# Nanobody mutations against a DUF1579 domain-containing protein

A tryptophan is the most distinctive residue of this site. It sits in a strand near other aromatic side chains, with polar and charged residues along the neighbouring strands and loops. The target is a DUF1579 domain-containing protein from the Terrabacteria group, possibly one domain of it, and the binder is a 125-residue nanobody. Nothing here is measured: every structure and outcome is a prediction.

Target sequence: MAETIDEAREAAATTQAPTRNPGLKALEKLVGTWKVSGETKGQLVYEWMEGGFFLIARGDTEQGGKRTKHIEIIGYDHEAGAEPANVLTSRLYTDQGDTLSYTHEVDDKGVTSWFGAKGSPAAFRARWIDDDTLSGAWEWPGGGYTLTLSRIKPSGAR

Starting nanobody: DVQLVESGGGLVNPGGSLRLSCAASGRISSDYLMGWFRQAPGKEREFVVAITWDGSTFDAVSLEGRFTISRDNAKNTVYLQINSLRPEDTAVYYCASINSKTFNLIGMRRFVDYWGQGTLVTVSS

In silico complex, binder last:
Amino acid sequence: MAETIDEAREAAATTQAPTRNPGLKALEKLVGTWKVSGETKGQLVYEWMEGGFFLIARGDTEQGGKRTKHIEIIGYDHEAGAEPANVLTSRLYTDQGDTLSYTHEVDDKGVTSWFGAKGSPAAFRARWIDDDTLSGAWEWPGGGYTLTLSRIKPSGAR
Amino acid sequence: DVQLVESGGGLVNPGGSLRLSCAASGRISSDYLMGWFRQAPGKEREFVVAITWDGSTFDAVSLEGRFTISRDNAKNTVYLQINSLRPEDTAVYYCASINSKTFNLIGMRRFVDYWGQGTLVTVSS
């Protein structure tokens, strides 16, 4: 009798609909098309993938005369059937065949990103100047570069 | 000018370890970081790990901490310790010197100032 009740509780605990991590809400401000300026320049476009679990960034940027196109997929990864991760990460793929991984913390004030794991000496820190301007820098010992994202509104839009 | 010479590659069994060395012949100042890249057959050269002037390191997350970079400033040499070797680690390993002020993480290998000629690591299957 006691085992039957415990089995019912365990079955109920494992039957749940997928849940979006509430941390994804902070990514909504990034959605749109952005002009990149500073030491890196070009364009970034952020769009939600269908389902709303992953933000897709498409970049076309240049630094030091070298142009790179990339796709970045941002979200809380997990294997199918596993618990969702509680760490916001991304994978970035370039037109040069590179794959890069980042860890992020995003809130209403801005974005912090680490190359690889949190605590990496290579980190990006940016803050919202207003709803249409995000400004910051990548930094590491001995170097770094700055960039500003300025929202581009569609031609003829209200 | 900087010349970089790698050594220590060879044939190893799965689960084994290797230590690669990269001897530098020129100036390596605080404006430079040193790194290791690798190129498997039929693939693009990819980032493995880097070490900054002050000894901080960052690596590719997919390598699960099996790769450790260190430096010996007295010998002007950088080392790569590779542990728990797997067949997929088979590649030519390249030492690289990168100006820290011009480096861009997205373009990585395109911002390398100096490359070594490479040393082959083969992990038997």

Numbering runs sequentially along each chain, without an antibody scheme. At the start, the nanobody's CDR3 reaches from the target's Trp140 and Phe115 across to Lys66 and Asp98, while CDR2 rests against Pro121 and Pro141. Every mutation is in the nanobody, and each step is compared with the running best, initially this starting design.

## Step 1: L105I and R110Y

With L105I and R110Y in CDR3, the design ranks far worse. Leu105 packs against the target's Phe115, Trp138 and Trp140, while Arg110 lies against Lys66 and Gln96 and hydrogen-bonds to Thr68 and the Arg67 backbone. The variant has no reliable pose. Isoleucine's branching may fit the aromatic patch poorly, or tyrosine may not suit the polar site; the pair cannot tell us which.

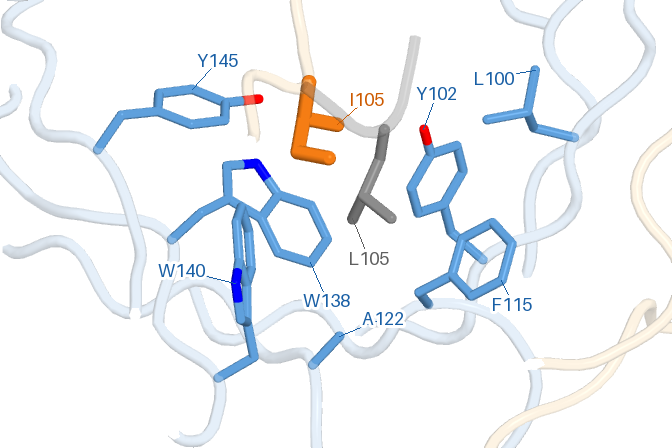
L105I laid onto the earlier pose near Phe115, Trp138 and Trp140, with the old side chain gray, the new one orange and target residues blue. These views use one predicted model apiece and draw its polar contacts as dashes; the text goes by what most predictions agree on, which may be fewer bonds.

## Step 2: R110D

R110D ranks about the same, so the running best is unchanged. Aspartate keeps only the packing against the target's Lys66. Elsewhere, the nanobody's Asn104 gains a hydrogen bond to Tyr145, and its Met108 loses contact with Phe115. Since even a charge reversal is tolerated, the arginine's hydrogen bonds appear dispensable or easily offset.

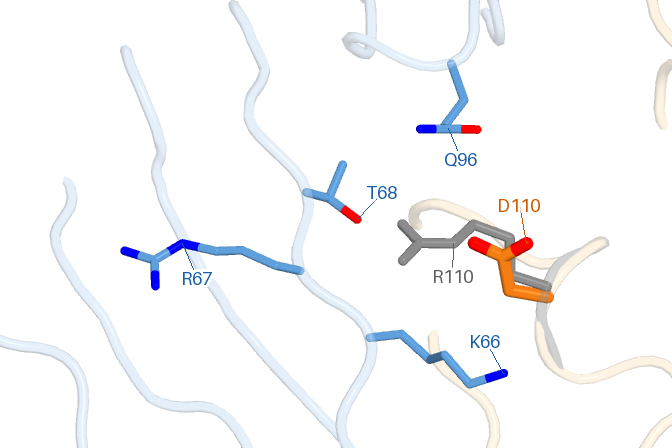
R110D beside the target's Lys66, Arg67, Thr68 and Gln96.

## Step 3: T57S and K101Y

Combining T57S in CDR2 with K101Y in CDR3 gives a far poorer predicted binder. Thr57 only grazes the target's Pro121, and Lys101 hydrogen-bonds to the backbone of Gly142. Trading a flexible amine for a rigid ring could disturb that loop contact, but there is no dependable pose to check, and neither mutation is tested alone.

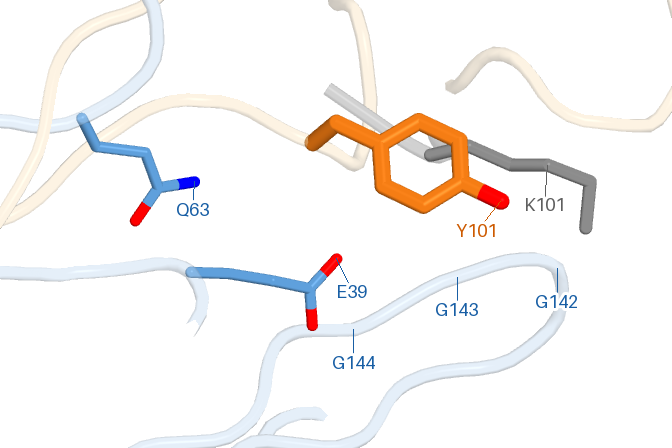
K101Y laid onto the earlier pose near the target's Glu39, Gln63 and Gly142.

## Step 4: F103M and R109K

The CDR3 pair F103M and R109K ranks better and becomes the running best. Met103 packs on the target's Trp140, as phenylalanine does, and adds a backbone hydrogen bond to Gln63. Lys109 preserves arginine's contacts with Gln96 and its salt bridge to Asp98, and now also packs against Asp98. The nanobody's Asn104 gains a hydrogen bond to Tyr145.

Both mutations retain the original character, one hydrophobic and one positive. The slimmer side chains may let the loop settle more closely, though the credit belongs to the pair.

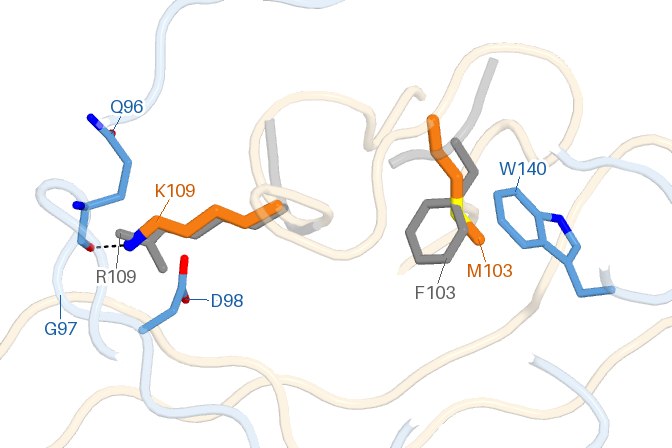
R109K and F103M with the target's Gln96, Asp98 and Trp140.

## Step 5: F58Y

F58Y in CDR2 makes a far poorer predicted binder. Phe58 packs against the target's Phe115, Pro121 and Ala122, a nonpolar surface. Tyrosine adds only a hydroxyl, yet no trustworthy pose emerges. A likely reading is that the ring fits snugly, leaving the hydroxyl without room or a hydrogen-bonding partner.

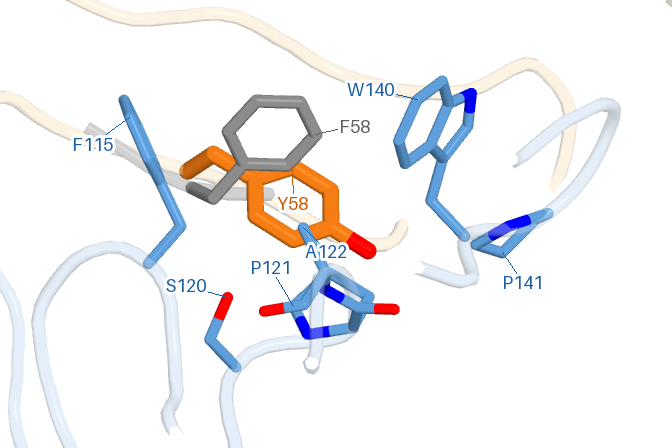
F58Y laid onto the earlier pose by the target's Phe115, Pro121 and Ala122.

## Step 6: L105W

L105W yields a better predicted binder and is carried forward. Tryptophan retains leucine's packing on the target's Phe115, Trp138 and Trp140, extends to Ala122, and makes backbone hydrogen bonds to Tyr102 and Tyr145. The broad indole ring probably fills this aromatic patch more completely.

Its neighbours adjust too. The nanobody's Ile106 leaves Thr68 and gains His70 and Tyr102, and its Met108 picks up Leu100. The design improves even though its Glu44 loses contact with Gly97 and its Ser100 loses a backbone hydrogen bond to Trp140.

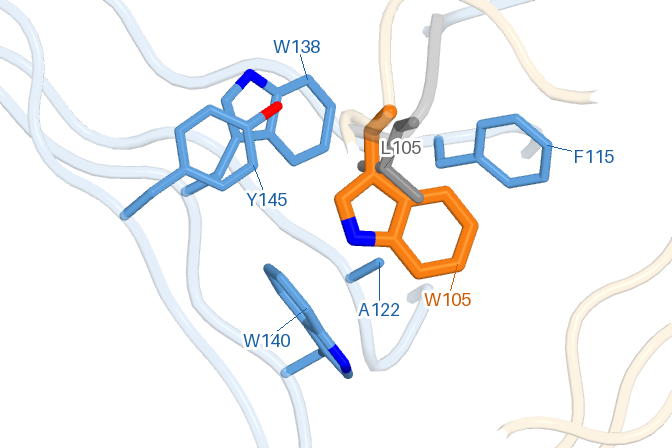
L105W among the target's Phe115, Ala122, Trp138, Trp140 and Tyr145.

## Step 7: T57W and N104W

Adding T57W and N104W makes the design rank far worse. Position 57 still only brushes the target's Pro121. Asn104 packs on and hydrogen-bonds to Gln63 and Tyr145; tryptophan stays in touch with both and also reaches Thr40.

However, the nanobody's Trp105 loses Phe115 and Ala122 while gaining Leu92, and its Met103 loses the bond to Gln63. Bulk at 104 may push the adjacent tryptophan out of position, although T57W could contribute.

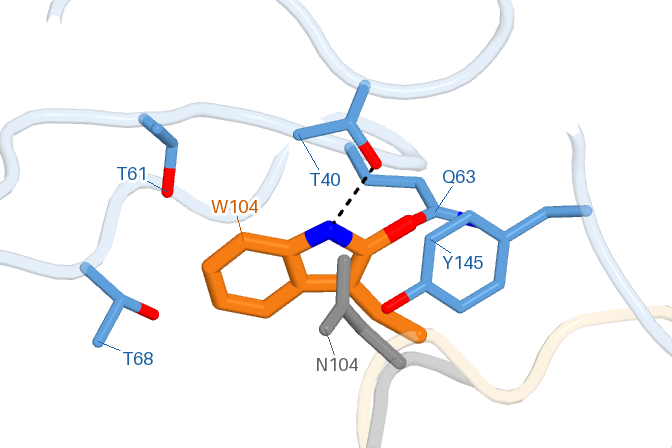
N104W near the target's Thr40, Gln63 and Tyr145.

## Step 8: F58Y and N104P

F58Y together with N104P ranks far worse, and the complex cannot be placed with confidence. Proline lacks the polar side chain that Asn104 offers the target's Gln63 and Tyr145, and it constrains the backbone. But F58Y alone is already very costly, so this says little about proline.

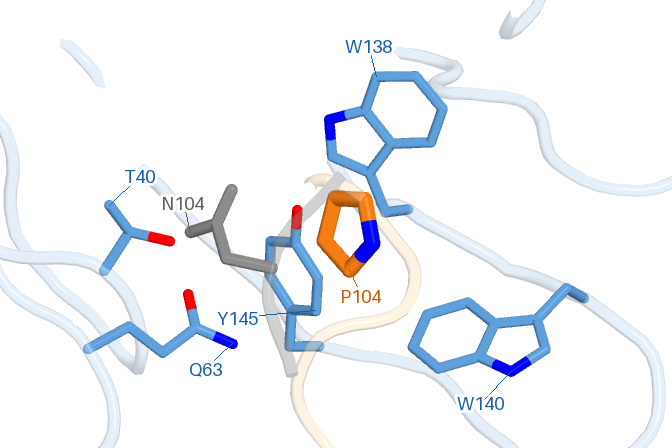
N104P laid onto the earlier pose near the target's Gln63, Trp140 and Tyr145.

## Step 9: F58N and N104D

The variant carrying F58N and N104D is a far poorer predicted binder. Asparagine at 58 removes the ring that covers the target's Phe115, Pro121 and Ala122, while aspartate at 104 brings a charge next to Gln63 and Tyr145. Losing the nonpolar packing seems a sufficient cause, but no reliable pose is available and the effects are not separated.

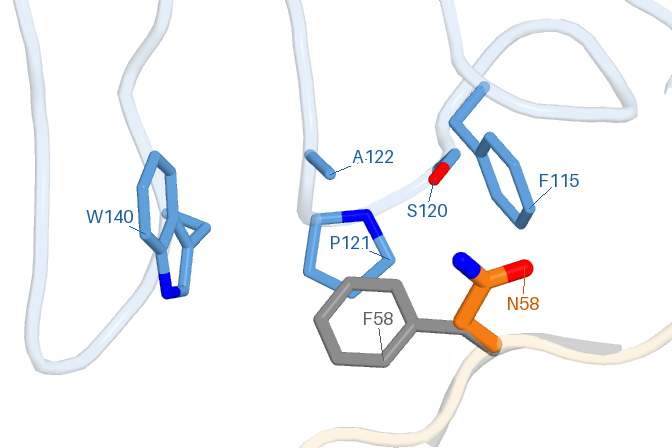
F58N laid onto the earlier pose by the target's Phe115, Pro121 and Ala122.

## Step 10: G107V and F111Q

G107V and F111Q, both in CDR3, leave the design ranking far worse. Gly107 skims the target's Thr94, Asp98, Leu100 and Tyr102, and Phe111 packs on Lys66. The variant has no convincing pose. Valine may crowd a close approach or resist a backbone shape that glycine allows, and glutamine gives up a flat surface for the lysine chain to rest on.

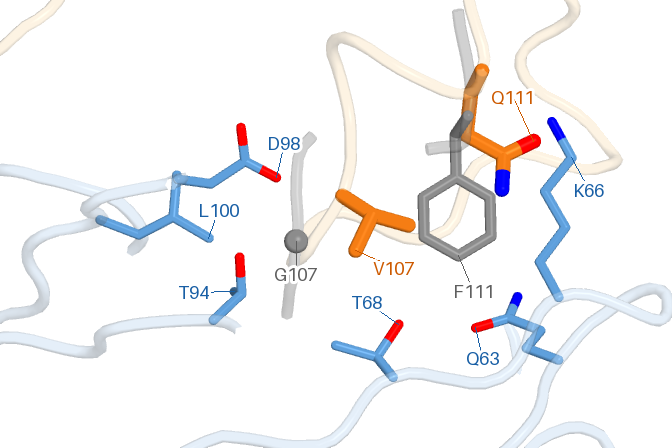
G107V and F111Q with the target's Lys66, Thr94, Asp98 and Leu100.

## Step 11: N104S

N104S ranks better and takes over as the running best. Serine keeps the packing on the target's Gln63 and the hydrogen bond to Tyr145, but drops asparagine's hydrogen bond to Gln63 and its packing on Tyr145. The contacts alone therefore do not explain the gain. Perhaps a smaller polar residue fits more easily beside the nanobody's Trp105, which would agree with the shift seen in step 7.

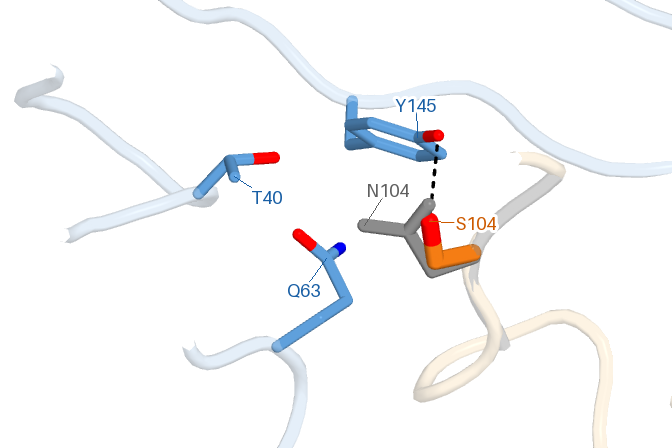
N104S next to the target's Thr40, Gln63 and Tyr145.

## Step 12: D54Y and T102K

With D54Y in CDR2 and T102K in CDR3, the nanobody is a far poorer predicted binder. Asp54 lies at the fringe of the target's Pro141, and Thr102 at the fringe of Gln63 and Gly64. The replacements pack on Gly142 and Gly64, respectively. Meanwhile the nanobody's Ser100 loses its packing on Trp140, and its Asp113 loses a salt bridge with Lys66. These new edge contacts may come at the expense of more useful ones.

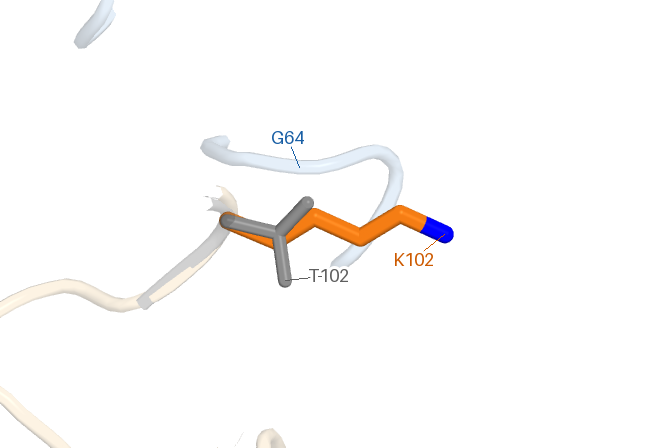
T102K beside the target's Gly64.

## Step 13: F58W

On its own, F58W ranks far worse. No credible pose replaces the one with Phe58 against the target's Phe115, Pro121 and Ala122. Together with the tyrosine result, this suggests that being aromatic is not enough here: the site seems to need phenylalanine's size and wholly nonpolar ring.

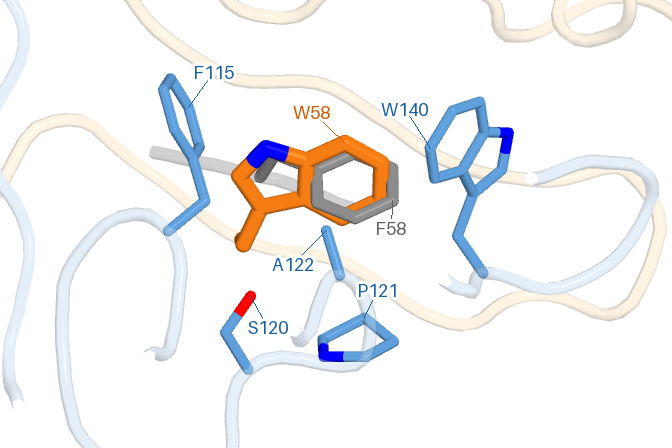
F58W laid onto the earlier pose by the target's Phe115, Pro121 and Ala122.

## Step 14: S56L and G107V

Pairing S56L in CDR2 with G107V produces a far poorer predicted binder. Ser56 packs on the target's Pro121 and Pro141, while Gly107 passes lightly over Leu92, Thr94, Asp98, Leu100 and Tyr102. The pose is uncertain, and either larger side chain could cause crowding. G107V recurs from step 10, which raises suspicion without isolating it.

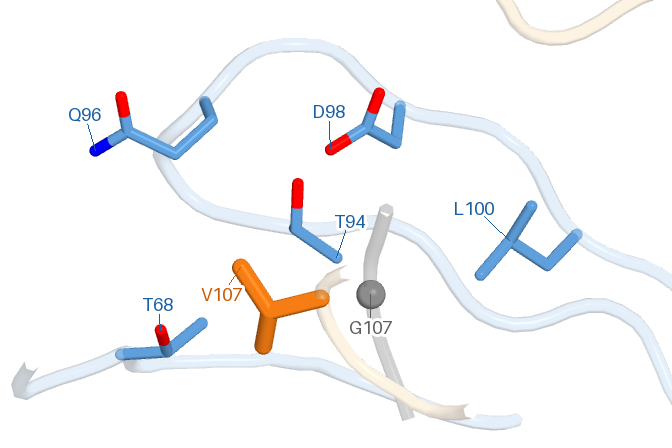
G107V near the target's Thr68, Thr94, Asp98 and Leu100.

## Step 15: T52N

The CDR2 mutation T52N ranks far worse. Thr52 makes only glancing contact with the target's Trp140 and Pro141, and asparagine holds no consistent contact at all. The nanobody's Ser56 also loses Pro141. These changes look too small to explain the drop; threonine may help maintain the shape of CDR2.

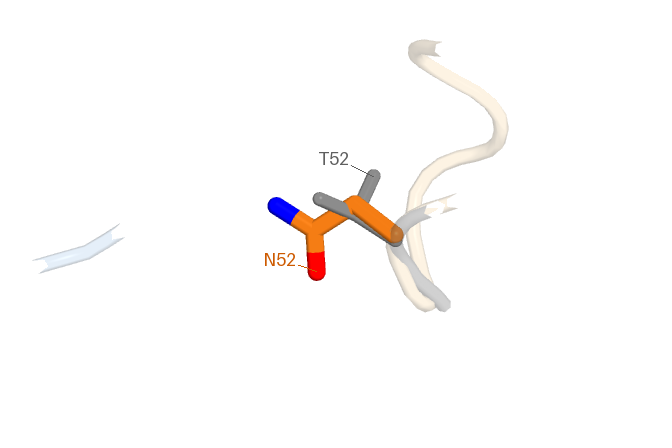
T52N with the old binder laid onto the new pose, where no target residue is close enough to be drawn.

## Step 16: T102D

T102D alone is a far poorer predicted binder, with no well-defined pose. The nanobody's Thr102 hardly meets the target's Gln63 and Gly64, so lost contacts are an unlikely explanation. Both charged replacements tried here occur in poorer designs, hinting that a neutral residue suits this stretch of CDR3, though lysine is only tested in a pair.

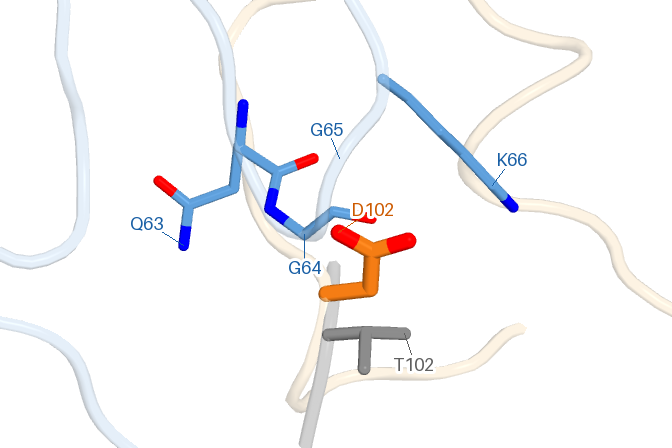
T102D laid onto the earlier pose near the target's Gln63, Gly64 and Lys66.

## Step 17: I106F and F111H

The design ranks far worse with I106F and F111H in CDR3. Ile106 nests against the target's His70, Leu92 and Tyr102, and Phe111 by now packs on Gln63 as well as Lys66. Phenylalanine may be too large for the first site, or histidine too polar for the second. Without a reliable pose or single mutants, both remain possible.

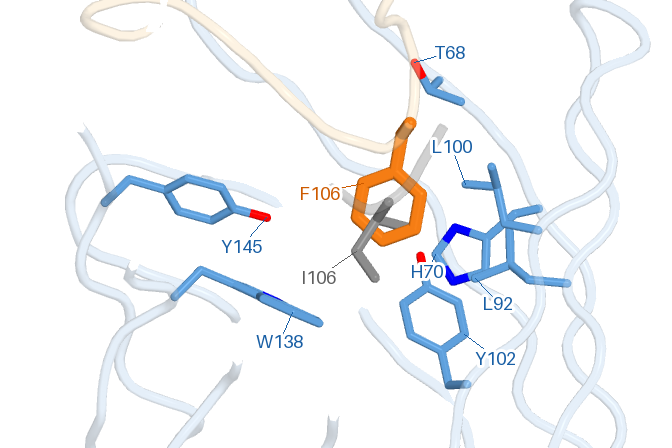
I106F among the target's His70, Leu92, Leu100 and Tyr102.

## Step 18: W105P and G107L

W105P plus G107L gives a far poorer predicted binder. Proline packs on the target's Trp138, Trp140 and Tyr145, but loses Phe115, Ala122 and the backbone hydrogen bond to Tyr145. Leu107 packs on Thr68 in place of glycine's light contacts.

Elsewhere, the nanobody's Phe58 loses Ala122, its Thr52 replaces Ser56 against Pro141, and its Ser100 trades packing on Trp140 for a backbone hydrogen bond there and packing on Gly142. An underfilled aromatic patch is a plausible cause, possibly compounded by bulk at 107.

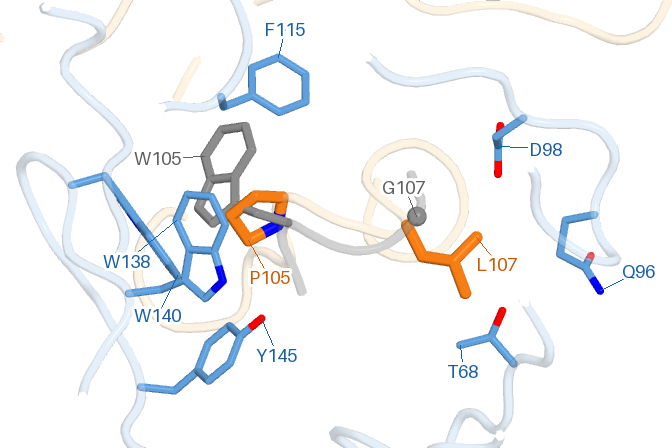
W105P and G107L with the target's Thr68, Phe115, Trp138, Trp140 and Tyr145.

## The resulting design

The overall best is the design from step 11, carrying F103M, N104S, L105W and R109K. It ranks far better than the start, and its interface is predicted with confidence.

Final nanobody: DVQLVESGGGLVNPGGSLRLSCAASGRISSDYLMGWFRQAPGKEREFVVAITWDGSTFDAVSLEGRFTISRDNAKNTVYLQINSLRPEDTAVYYCASINSKTMSWIGMKRFVDYWGQGTLVTVSS

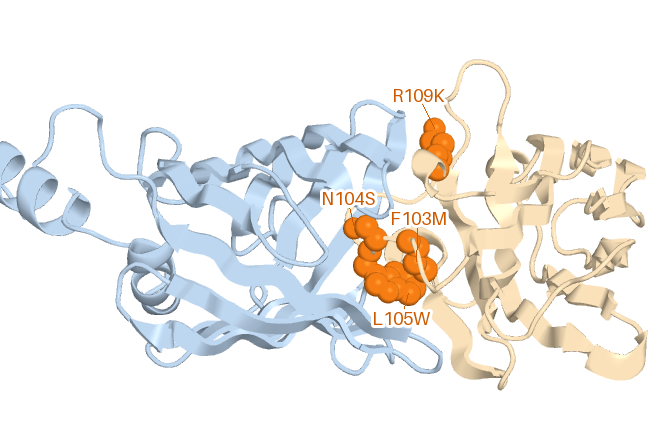
The whole final complex, with the target pale blue, the binder pale orange and the side chains that differ from the start as orange spheres.

## What this target wants from a binder

Above all, the predictions favor good coverage of the target's aromatic patch. Tryptophan at nanobody position 105 spans Phe115, Ala122, Trp138 and Trp140, and phenylalanine at 58 covers Phe115, Pro121 and Ala122. Hydrophobic side chains surround them: Met103 on Trp140, Ile106 on His70, Leu92 and Tyr102, Met108 on Leu100 and Phe115, and framework Phe47 on Phe115.

On the polar side, they favor a small serine at 104 that hydrogen-bonds to the target's Tyr145. The best design also has lysine at 109 beside Gln96 and Asp98, and Phe111 and Asp113 against Lys66. Position 110 accepts aspartate about as well as arginine.

The clearest mutations to avoid are F58Y, F58W, T52N and T102D, each very costly alone. Keeping glycine at 107 and avoiding bulk at 104 also look prudent, though that evidence comes largely from paired mutations. Even residues that scarcely touch the target, such as the nanobody's Thr52 and Thr102, can matter greatly to the predicted fit.